Designing a minibinder against a Flavobacterium DUF4468 domain-containing protein

The target is a DUF4468 domain-containing protein from Flavobacterium.

Target sequence: MKNLFNLILFLSVVCSAQIDNTFLLFQYRKFGINGKQINVEFKIINLTSIMVYKTIDNKMEMPFEIEKVKYDLLIKELKSAVELKPKEEEIICSHGNYLHIQYKENGKYKNIESECISPKMNSWAFSLLEKFLKLIDEKEIF

Starting binder, the first template: SKEAKIKEIIRKLEKFAKQAERFFKKVRESDQDAEEKAESIERFLEHFEQWLDQLLEELEEILRQQ

Computed backbone of the complex, before any changes:
Amino acid sequence: MKNLFNLILFLSVVCSAQIDNTFLLFQYRKFGINGKQINVEFKIINLTSIMVYKTIDNKMEMPFEIEKVKYDLLIKELKSAVELKPKEEEIICSHGNYLHIQYKENGKYKNIESECISPKMNSWAFSLLEKFLKLIDEKEIF
Amino acid sequence: SKEAKIKEIIRKLEKFAKQAERFFKKVRESDQDAEEKAESIERFLEHFEQWLDQLLEELEEILRQQ
Repeated sequence: MKNLFNLILFLSVVCSAQIDNTFLLFQYRKFGINGKQINVEFKIINLTSIMVYKTIDNKMEMPFEIEKVKYDLLIKELKSAVELKPKEEEIICSHGNYLHIQYKENGKYKNIESECISPKMNSWAFSLLEKFLKLIDEKEIF
Repeated sequence: SKEAKIKEIIRKLEKFAKQAERFFKKVRESDQDAEEKAESIERFLEHFEQWLDQLLEELEEILRQQ
């Protein structure tokens, strides 16, 4: 009895360390003459579908669905990138951009921010940014 | 043209009605609990209300055109 109880407690502790796979908010902003702001909330519908609530420059887009498998793969990449504890390059750039991702982990909100993102600058965020934009059916030229 | 703009608004409403039908079916059939389903429906309706207000403002502007 005591050994089984300790095993159950150990498994409960291990399971409680998991990151919530709910993705709450994606924010992207491009500065300059052709600037824009994209705000997206992802909401789980069922085992196979995620609803995308997208706003561009304060105009609501019609909500649309994406495959949960594609969403889950990108969340896995996000979590892996965060665990590497990437170093943000603090640079001043003209006509830059800004990425903010907010998600919930173990009941706490976490925020990931990056700016001046390109293949050469803050490149750790570049791959994530491209994949999130593709997932929400948006394109940017960097 | 005024007519082409109105036709596009009607097309958006029709597309939304189909989207809403698919969404409600999926939520009803999901294995989420009642609180999660209610939250999902509430979020969808909140976005829809704002989107619809936006669309109706566009329609009013079109109807004011000469």

All structures and effects on binding described here are computational predictions, not measurements.

Trial 1. Changing binder phenylalanine 16 to leucine gives a large predicted loss. Leu16, in the first helix, still rests against target Met62, as the ring did. In the second helix, however, Arg43 loses its packing with target Glu41 and Tyr53, and His47 trades a hydrogen bond to the target's Glu61 backbone for one to Glu41. The smaller side chain may alter how the helices sit.

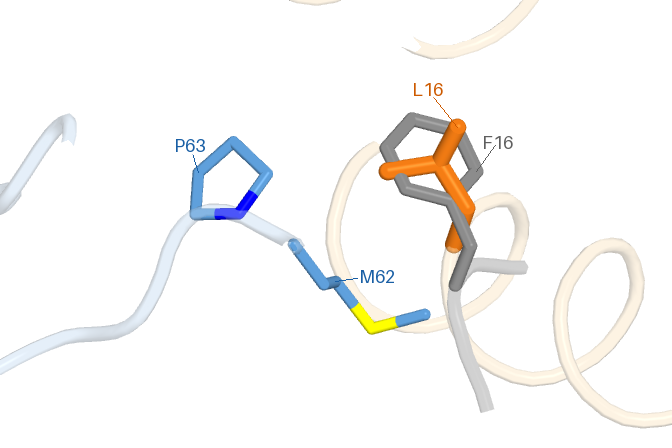
Phenylalanine 16 to leucine beside target Met62 and Pro63, with the old side chain gray, the new one orange and target residues blue. Only one of the repeated predictions is pictured each time, with dashes for its possible hydrogen bonds; only those that persist from model to model count as bonds in the text.

Trial 2. Binder isoleucine 10 changes to valine and tryptophan 51 to phenylalanine, and the modelled interface improves. Position 10 makes no steady target contact before or after. Phe51, in the second helix, covers the same target loop residues as tryptophan: Met60, Glu61 and Met62. A compact, nonpolar ring may suit these flexible methionines, although neither change is tested alone. Both enter the template.

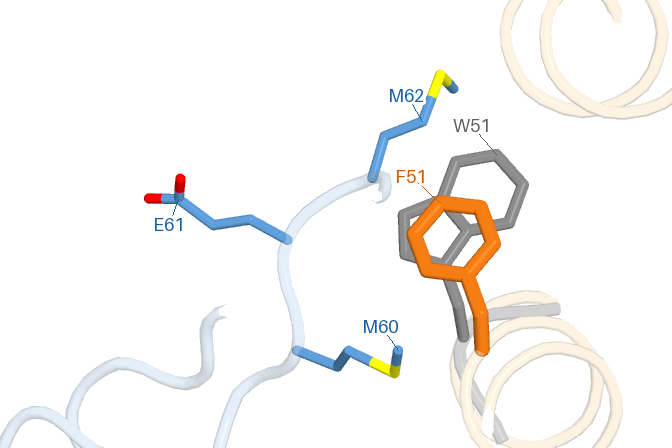
Tryptophan 51 to phenylalanine, with target Met60, Glu61 and Met62.

Trial 3. With binder glutamine 32 changed to methionine and glutamine 54 to phenylalanine, predicted affinity is much lower. The complex cannot be placed reliably. In the template, Gln32 sits in the binder's loop and only grazes the target, whereas Gln54 lies against target Lys59 and Met60 and hydrogen-bonds to the Met60 backbone. Phenylalanine cannot make that bond, a plausible cost, but either change could be responsible.

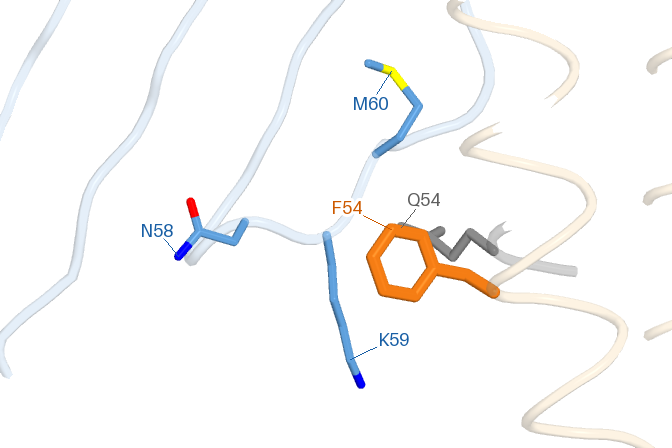
Glutamine 54 to phenylalanine, with target Asn58, Lys59 and Met60.

Trial 4. Changing binder arginine 43 to lysine and phenylalanine 51 to tyrosine is expected to hurt. The new lysine preserves the salt bridge to target Glu41, and Tyr51 keeps the contacts with target Met60 through Met62. Elsewhere, hydrogen bonds form while packing on target Pro63, Thr22 and Ile44 disappears. The added hydroxyl may be unwelcome beside the methionines, but its effect cannot be separated from the lysine's.

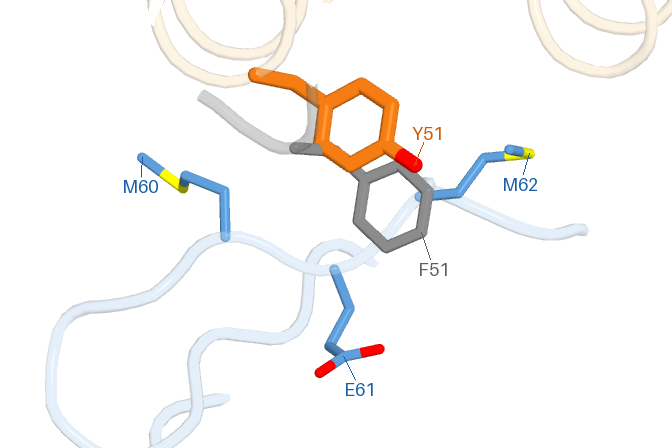
Phenylalanine 51 to tyrosine, with target Met60, Glu61 and Met62.

Trial 5. Binder arginine 43 changes to histidine, and the modelled interface deteriorates sharply. The salt bridge with Glu41, on a target strand, becomes a hydrogen bond, and the ring lies against target Lys43 and Tyr53. Binder Gln19 and Glu36 also lose their packing on the target. Histidine is shorter and mostly uncharged, so this particular template may depend on arginine's reach or charge.

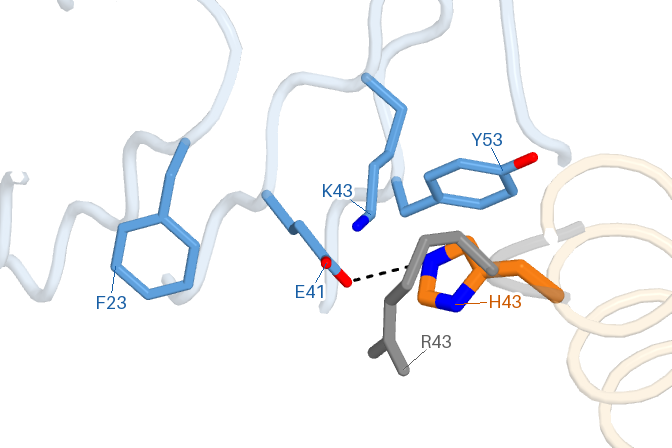
Arginine 43 to histidine, with the target's Phe23, Glu41, Lys43 and Tyr53.

Trial 6. A large predicted loss follows the change of binder serine 30 to aspartate. This loop residue keeps its contact with target Asn46 and adds packing and a backbone hydrogen bond at target Leu47. Meanwhile, binder Lys26 leaves target Ile45, and binder His47 leaves target Glu41. The new contacts may come at the price of a poorer fit elsewhere, or of stripping water from a charged group.

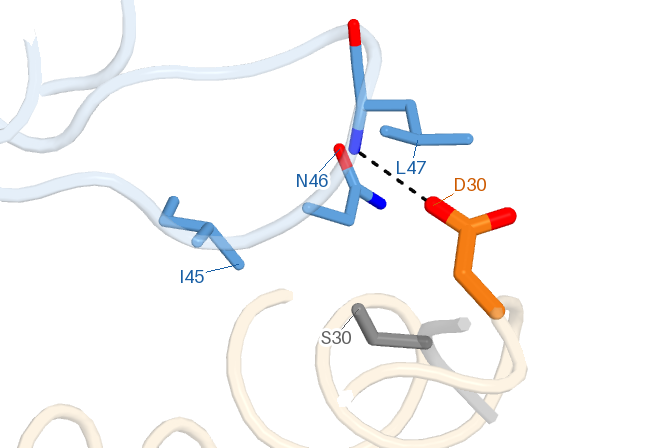
Serine 30 to aspartate, with target Ile45, Asn46 and Leu47.

Trial 7. When binder phenylalanine 23 changes to alanine and glutamate 58 to leucine, predicted affinity decreases steeply. No trustworthy bound arrangement emerges. In the template, Phe23 extends from the first helix onto Ile45 and Met51, a hydrophobic patch on the target's strands, and Glu58 forms a salt bridge with target Lys59. Alanine is probably too small to cover the patch, though leucine also gives up the charge pairing.

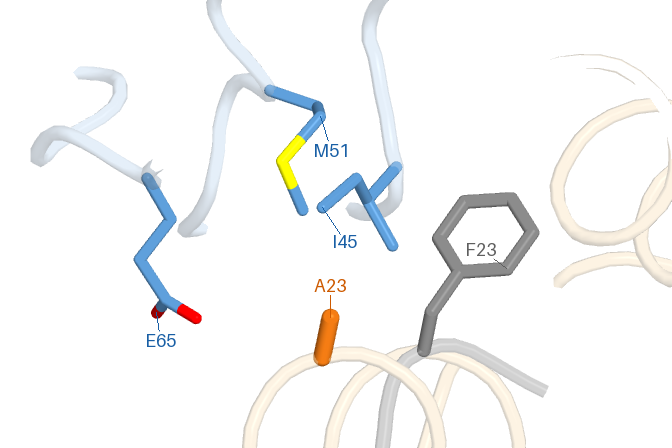
Phenylalanine 23 to alanine, with target Ile45, Met51 and Glu65.

Trial 8. Changing binder phenylalanine 16 to isoleucine and histidine 47 to tyrosine brings a predicted gain. Ile16 keeps the ring's contacts with target Met62 and Pro63. Tyr47 gives up histidine's hydrogen bond to target Glu41, retains packing on Tyr53 and Met60, reaches Pro63, and hydrogen-bonds to the backbone of Lys54 and Glu61. Its longer, hydroxyl-tipped ring seems well suited to spanning the target's strand and loop. Neither change is isolated, however, and the contacts do not explain why isoleucine is accepted at 16 when leucine fared badly. Both are carried forward.

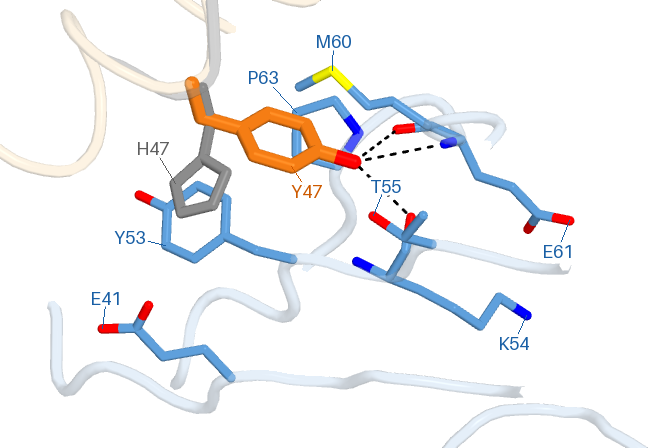
Histidine 47 to tyrosine, with target Glu41, Tyr53, Lys54, Thr55, Met60, Glu61 and Pro63.

Trial 9. Changing binder glutamine 50 to arginine leaves predicted affinity about the same. Both side chains lie against target Met60. The contact probably uses the nonpolar stem they share, and the new charge finds no partner. The template keeps glutamine.

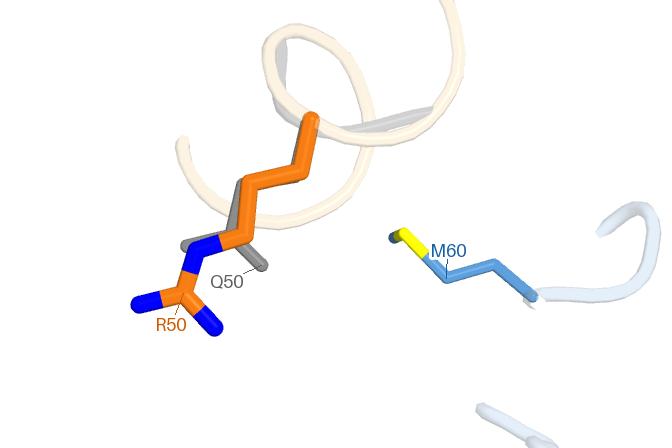
Glutamine 50 to arginine, with target Met60.

Trial 10. Binder glutamate 39 changes to aspartate, with no appreciable effect on the modelled interface. The shorter acid still reaches from the second helix to form a salt bridge with target Lys43, whose flexible side chain can presumably adjust. Glutamate stays.

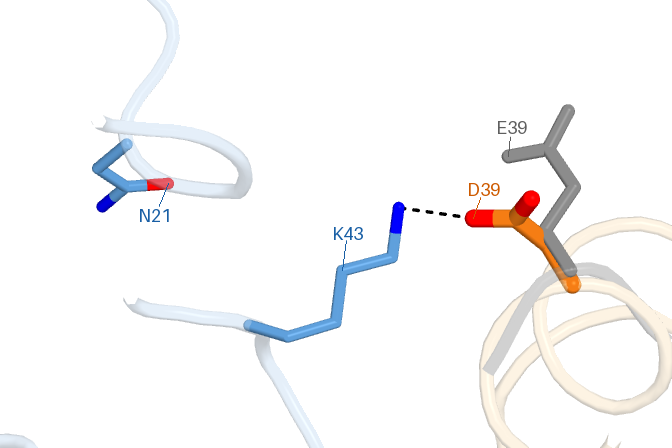
Glutamate 39 to aspartate, with target Asn21 and Lys43.

Trial 11. With binder phenylalanine 23 changed to methionine and glutamate 36 to lysine, predicted affinity holds level. Met23 keeps the contact with target Met51 but not with Ile45, whose backbone now hydrogen-bonds to binder Gln32. Lys36 merely brushes target Asp20, where glutamate had no steady partner. A sizeable nonpolar side chain appears sufficient at 23, even without a ring. Neither change is kept.

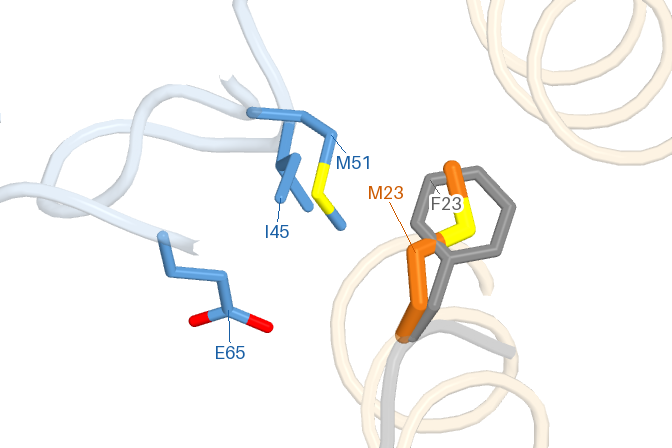
Phenylalanine 23 to methionine, with target Ile45, Met51 and Glu65 and the old binder laid onto the new pose.

Trial 12. Changing binder phenylalanine 51 to histidine is expected to hurt severely. The binder no longer docks with confidence. Phenylalanine covers the target loop from Met60 to Met62, and a smaller, polar ring is probably a poor partner for the methionines. This single change suggests that the site needs hydrophobic surface and that a ring alone is not enough.

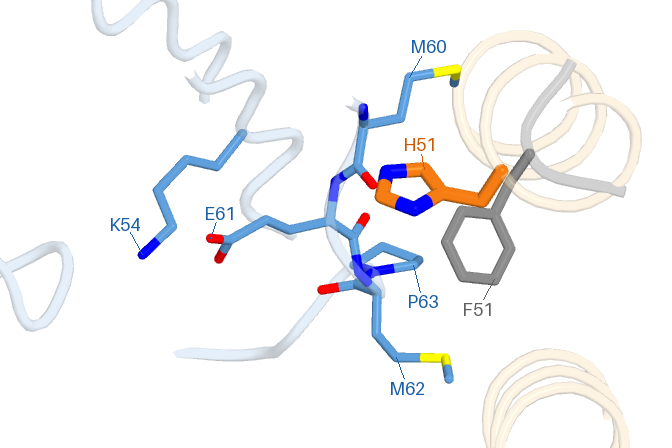
Phenylalanine 51 to histidine, with target Lys54, Met60, Glu61, Met62 and Pro63 and the variant laid onto the earlier design's pose.

Trial 13. Predicted affinity increases when binder glutamine 19 changes to valine. Gln19, in the first helix, packs against target Pro63 and hydrogen-bonds to its backbone, whereas Val19 only skims target Met51, Met62 and Pro63. Binder Ser30 also loses touch with target Asn46. The contacts do not account for the gain, but a small nonpolar residue may sit more comfortably than an amide in these hydrophobic surroundings. Val19 joins the template.

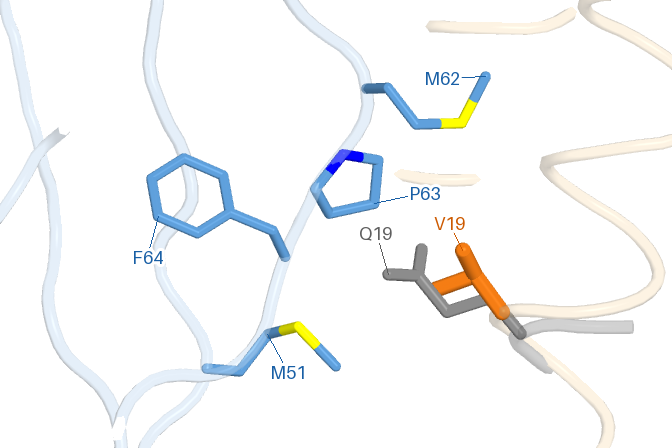
Glutamine 19 to valine, with target Met51, Met62, Pro63 and Phe64.

Trial 14. Binder phenylalanine 23 changes to leucine and arginine 43 to histidine, giving neither a predicted gain nor a loss. Leu23 covers target Ile45 and Met51, as the ring did, again suggesting that nonpolar bulk is what counts there. His43 replaces the salt bridge to target Glu41 with a hydrogen bond and stays against Tyr53. The template is unchanged.

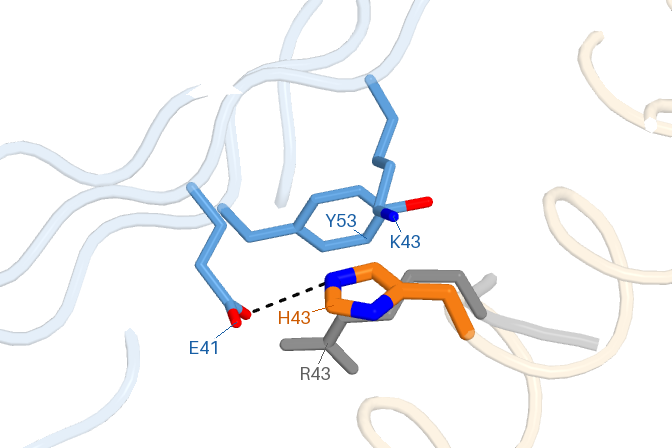
Arginine 43 to histidine in the variant that also carries Leu23, with target Glu41, Lys43 and Tyr53.

Trial 15. Changing binder arginine 43 to histidine on its own leaves the modelled interface about as good as before. His43 hydrogen-bonds to target Glu41 and rests on target Lys43 and Tyr53, just as in trial 5, where the predicted loss was large. The local contacts therefore cannot explain the difference. The template has since acquired Ile16, Val19 and Tyr47, which may make it less reliant on arginine. Arg43 nevertheless stays.

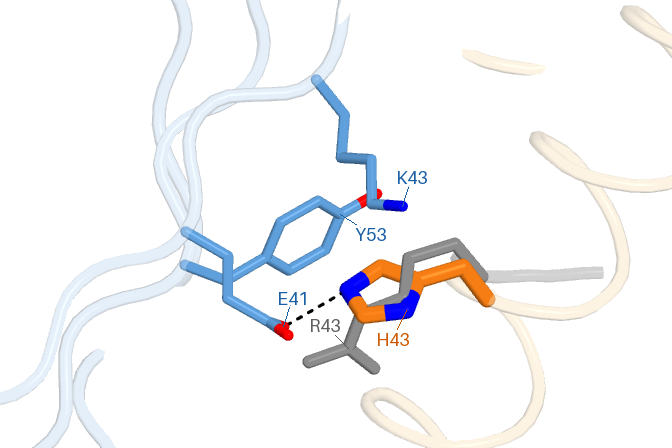
Arginine 43 to histidine, with target Glu41, Lys43 and Tyr53.

Trial 16. When binder arginine 43 changes to serine, predicted affinity barely moves. Serine touches only target Lys43, giving up both the Glu41 salt bridge and the packing on Tyr53. Those contacts appear dispensable in this template, but removing them offers no advantage, and arginine is retained.

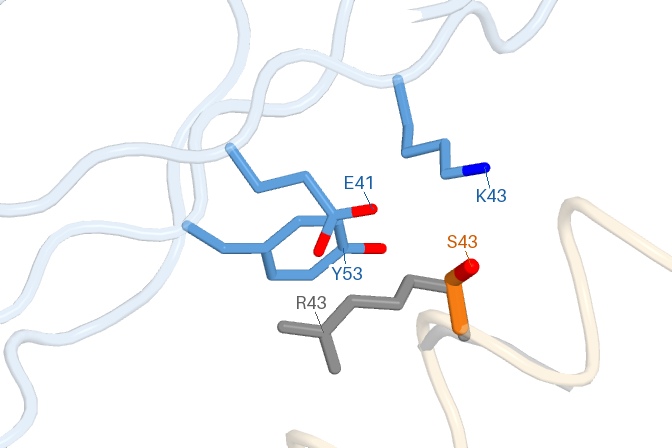
Arginine 43 to serine, with target Glu41, Lys43 and Tyr53.

Trial 17. Changing binder tyrosine 47 to methionine and phenylalanine 51 to arginine produces a large predicted loss. The variant has no dependable bound position. Methionine cannot make tyrosine's hydrogen bonds to the target backbone at Lys54 and Glu61, and arginine brings a charge where phenylalanine lay against target Met60 and Met62. The latter fits the poor result with histidine at 51, although either change could do the damage.

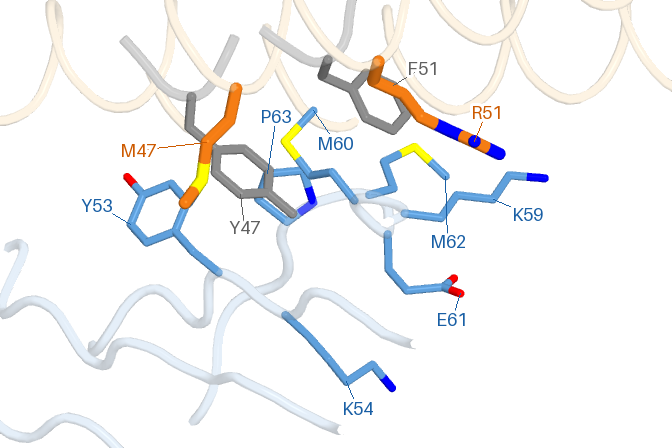
Tyrosine 47 to methionine and phenylalanine 51 to arginine, with target Tyr53, Lys54 and Lys59 through Pro63.

Trial 18. Binder glutamate 58 changes to arginine, and predicted affinity is essentially unchanged. The salt bridge to target Lys59 disappears, and Arg58 finds no steady partner. That charge pair seems to contribute little, which points toward Ala23 as the main problem in trial 7, although the template was different then. Glutamate remains.

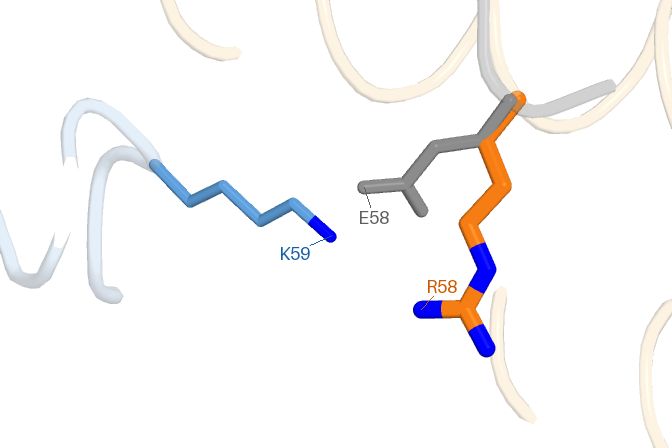
Glutamate 58 to arginine, with target Lys59.

The best design is the template from trial 13, which carries Val10, Ile16, Val19, Tyr47 and Phe51. Its interface is modelled with confidence, and its predicted affinity is much higher than that of the starting binder.

Final sequence: SKEAKIKEIVRKLEKIAKVAERFFKKVRESDQDAEEKAESIERFLEYFEQFLDQLLEELEEILRQQ

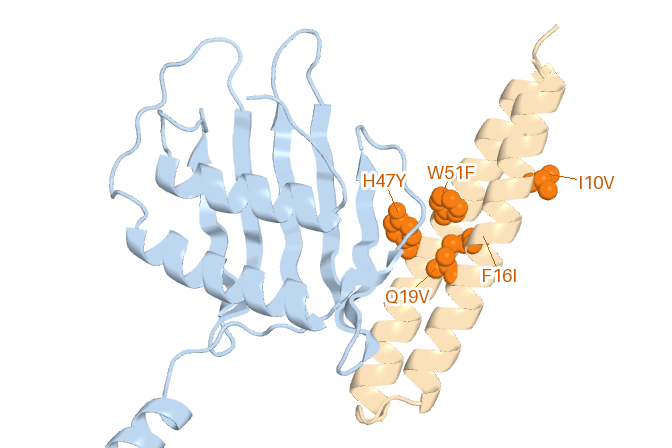
The whole final complex, with the target pale blue, the binder pale orange and side chains that differ from the start as orange spheres.

The predictions favor a binder that covers the target's loop from Met60 to Pro63 and the neighboring strand residues Ile45, Met51 and Tyr53 with nonpolar side chains. Binder position 51 does best with phenylalanine, and position 47 with tyrosine, which combines packing with backbone hydrogen bonds, though each arrived alongside another change. Position 23 appears to need hydrophobic bulk, supplied by phenylalanine, leucine or methionine. Valine is preferred to glutamine at 19, and isoleucine or phenylalanine serves at 16. Binder Phe44, against target Met51 and Tyr53, and Lys26, paired with target Ser49 and Glu65, persist in the final design but are never varied.

The polar positions are often more forgiving. The modelled interface accepts aspartate at 39, arginine at 50 or 58, and histidine or serine at 43, although the latitude at 43 is seen only with Ile16, Val19 and Tyr47 in place. The predictions argue against histidine at 51, leucine at 16 and aspartate at 30. On the weaker evidence of paired changes, they also discourage tyrosine or arginine at 51, alanine at 23, and giving up the backbone hydrogen bonds made by binder Tyr47 and Gln54.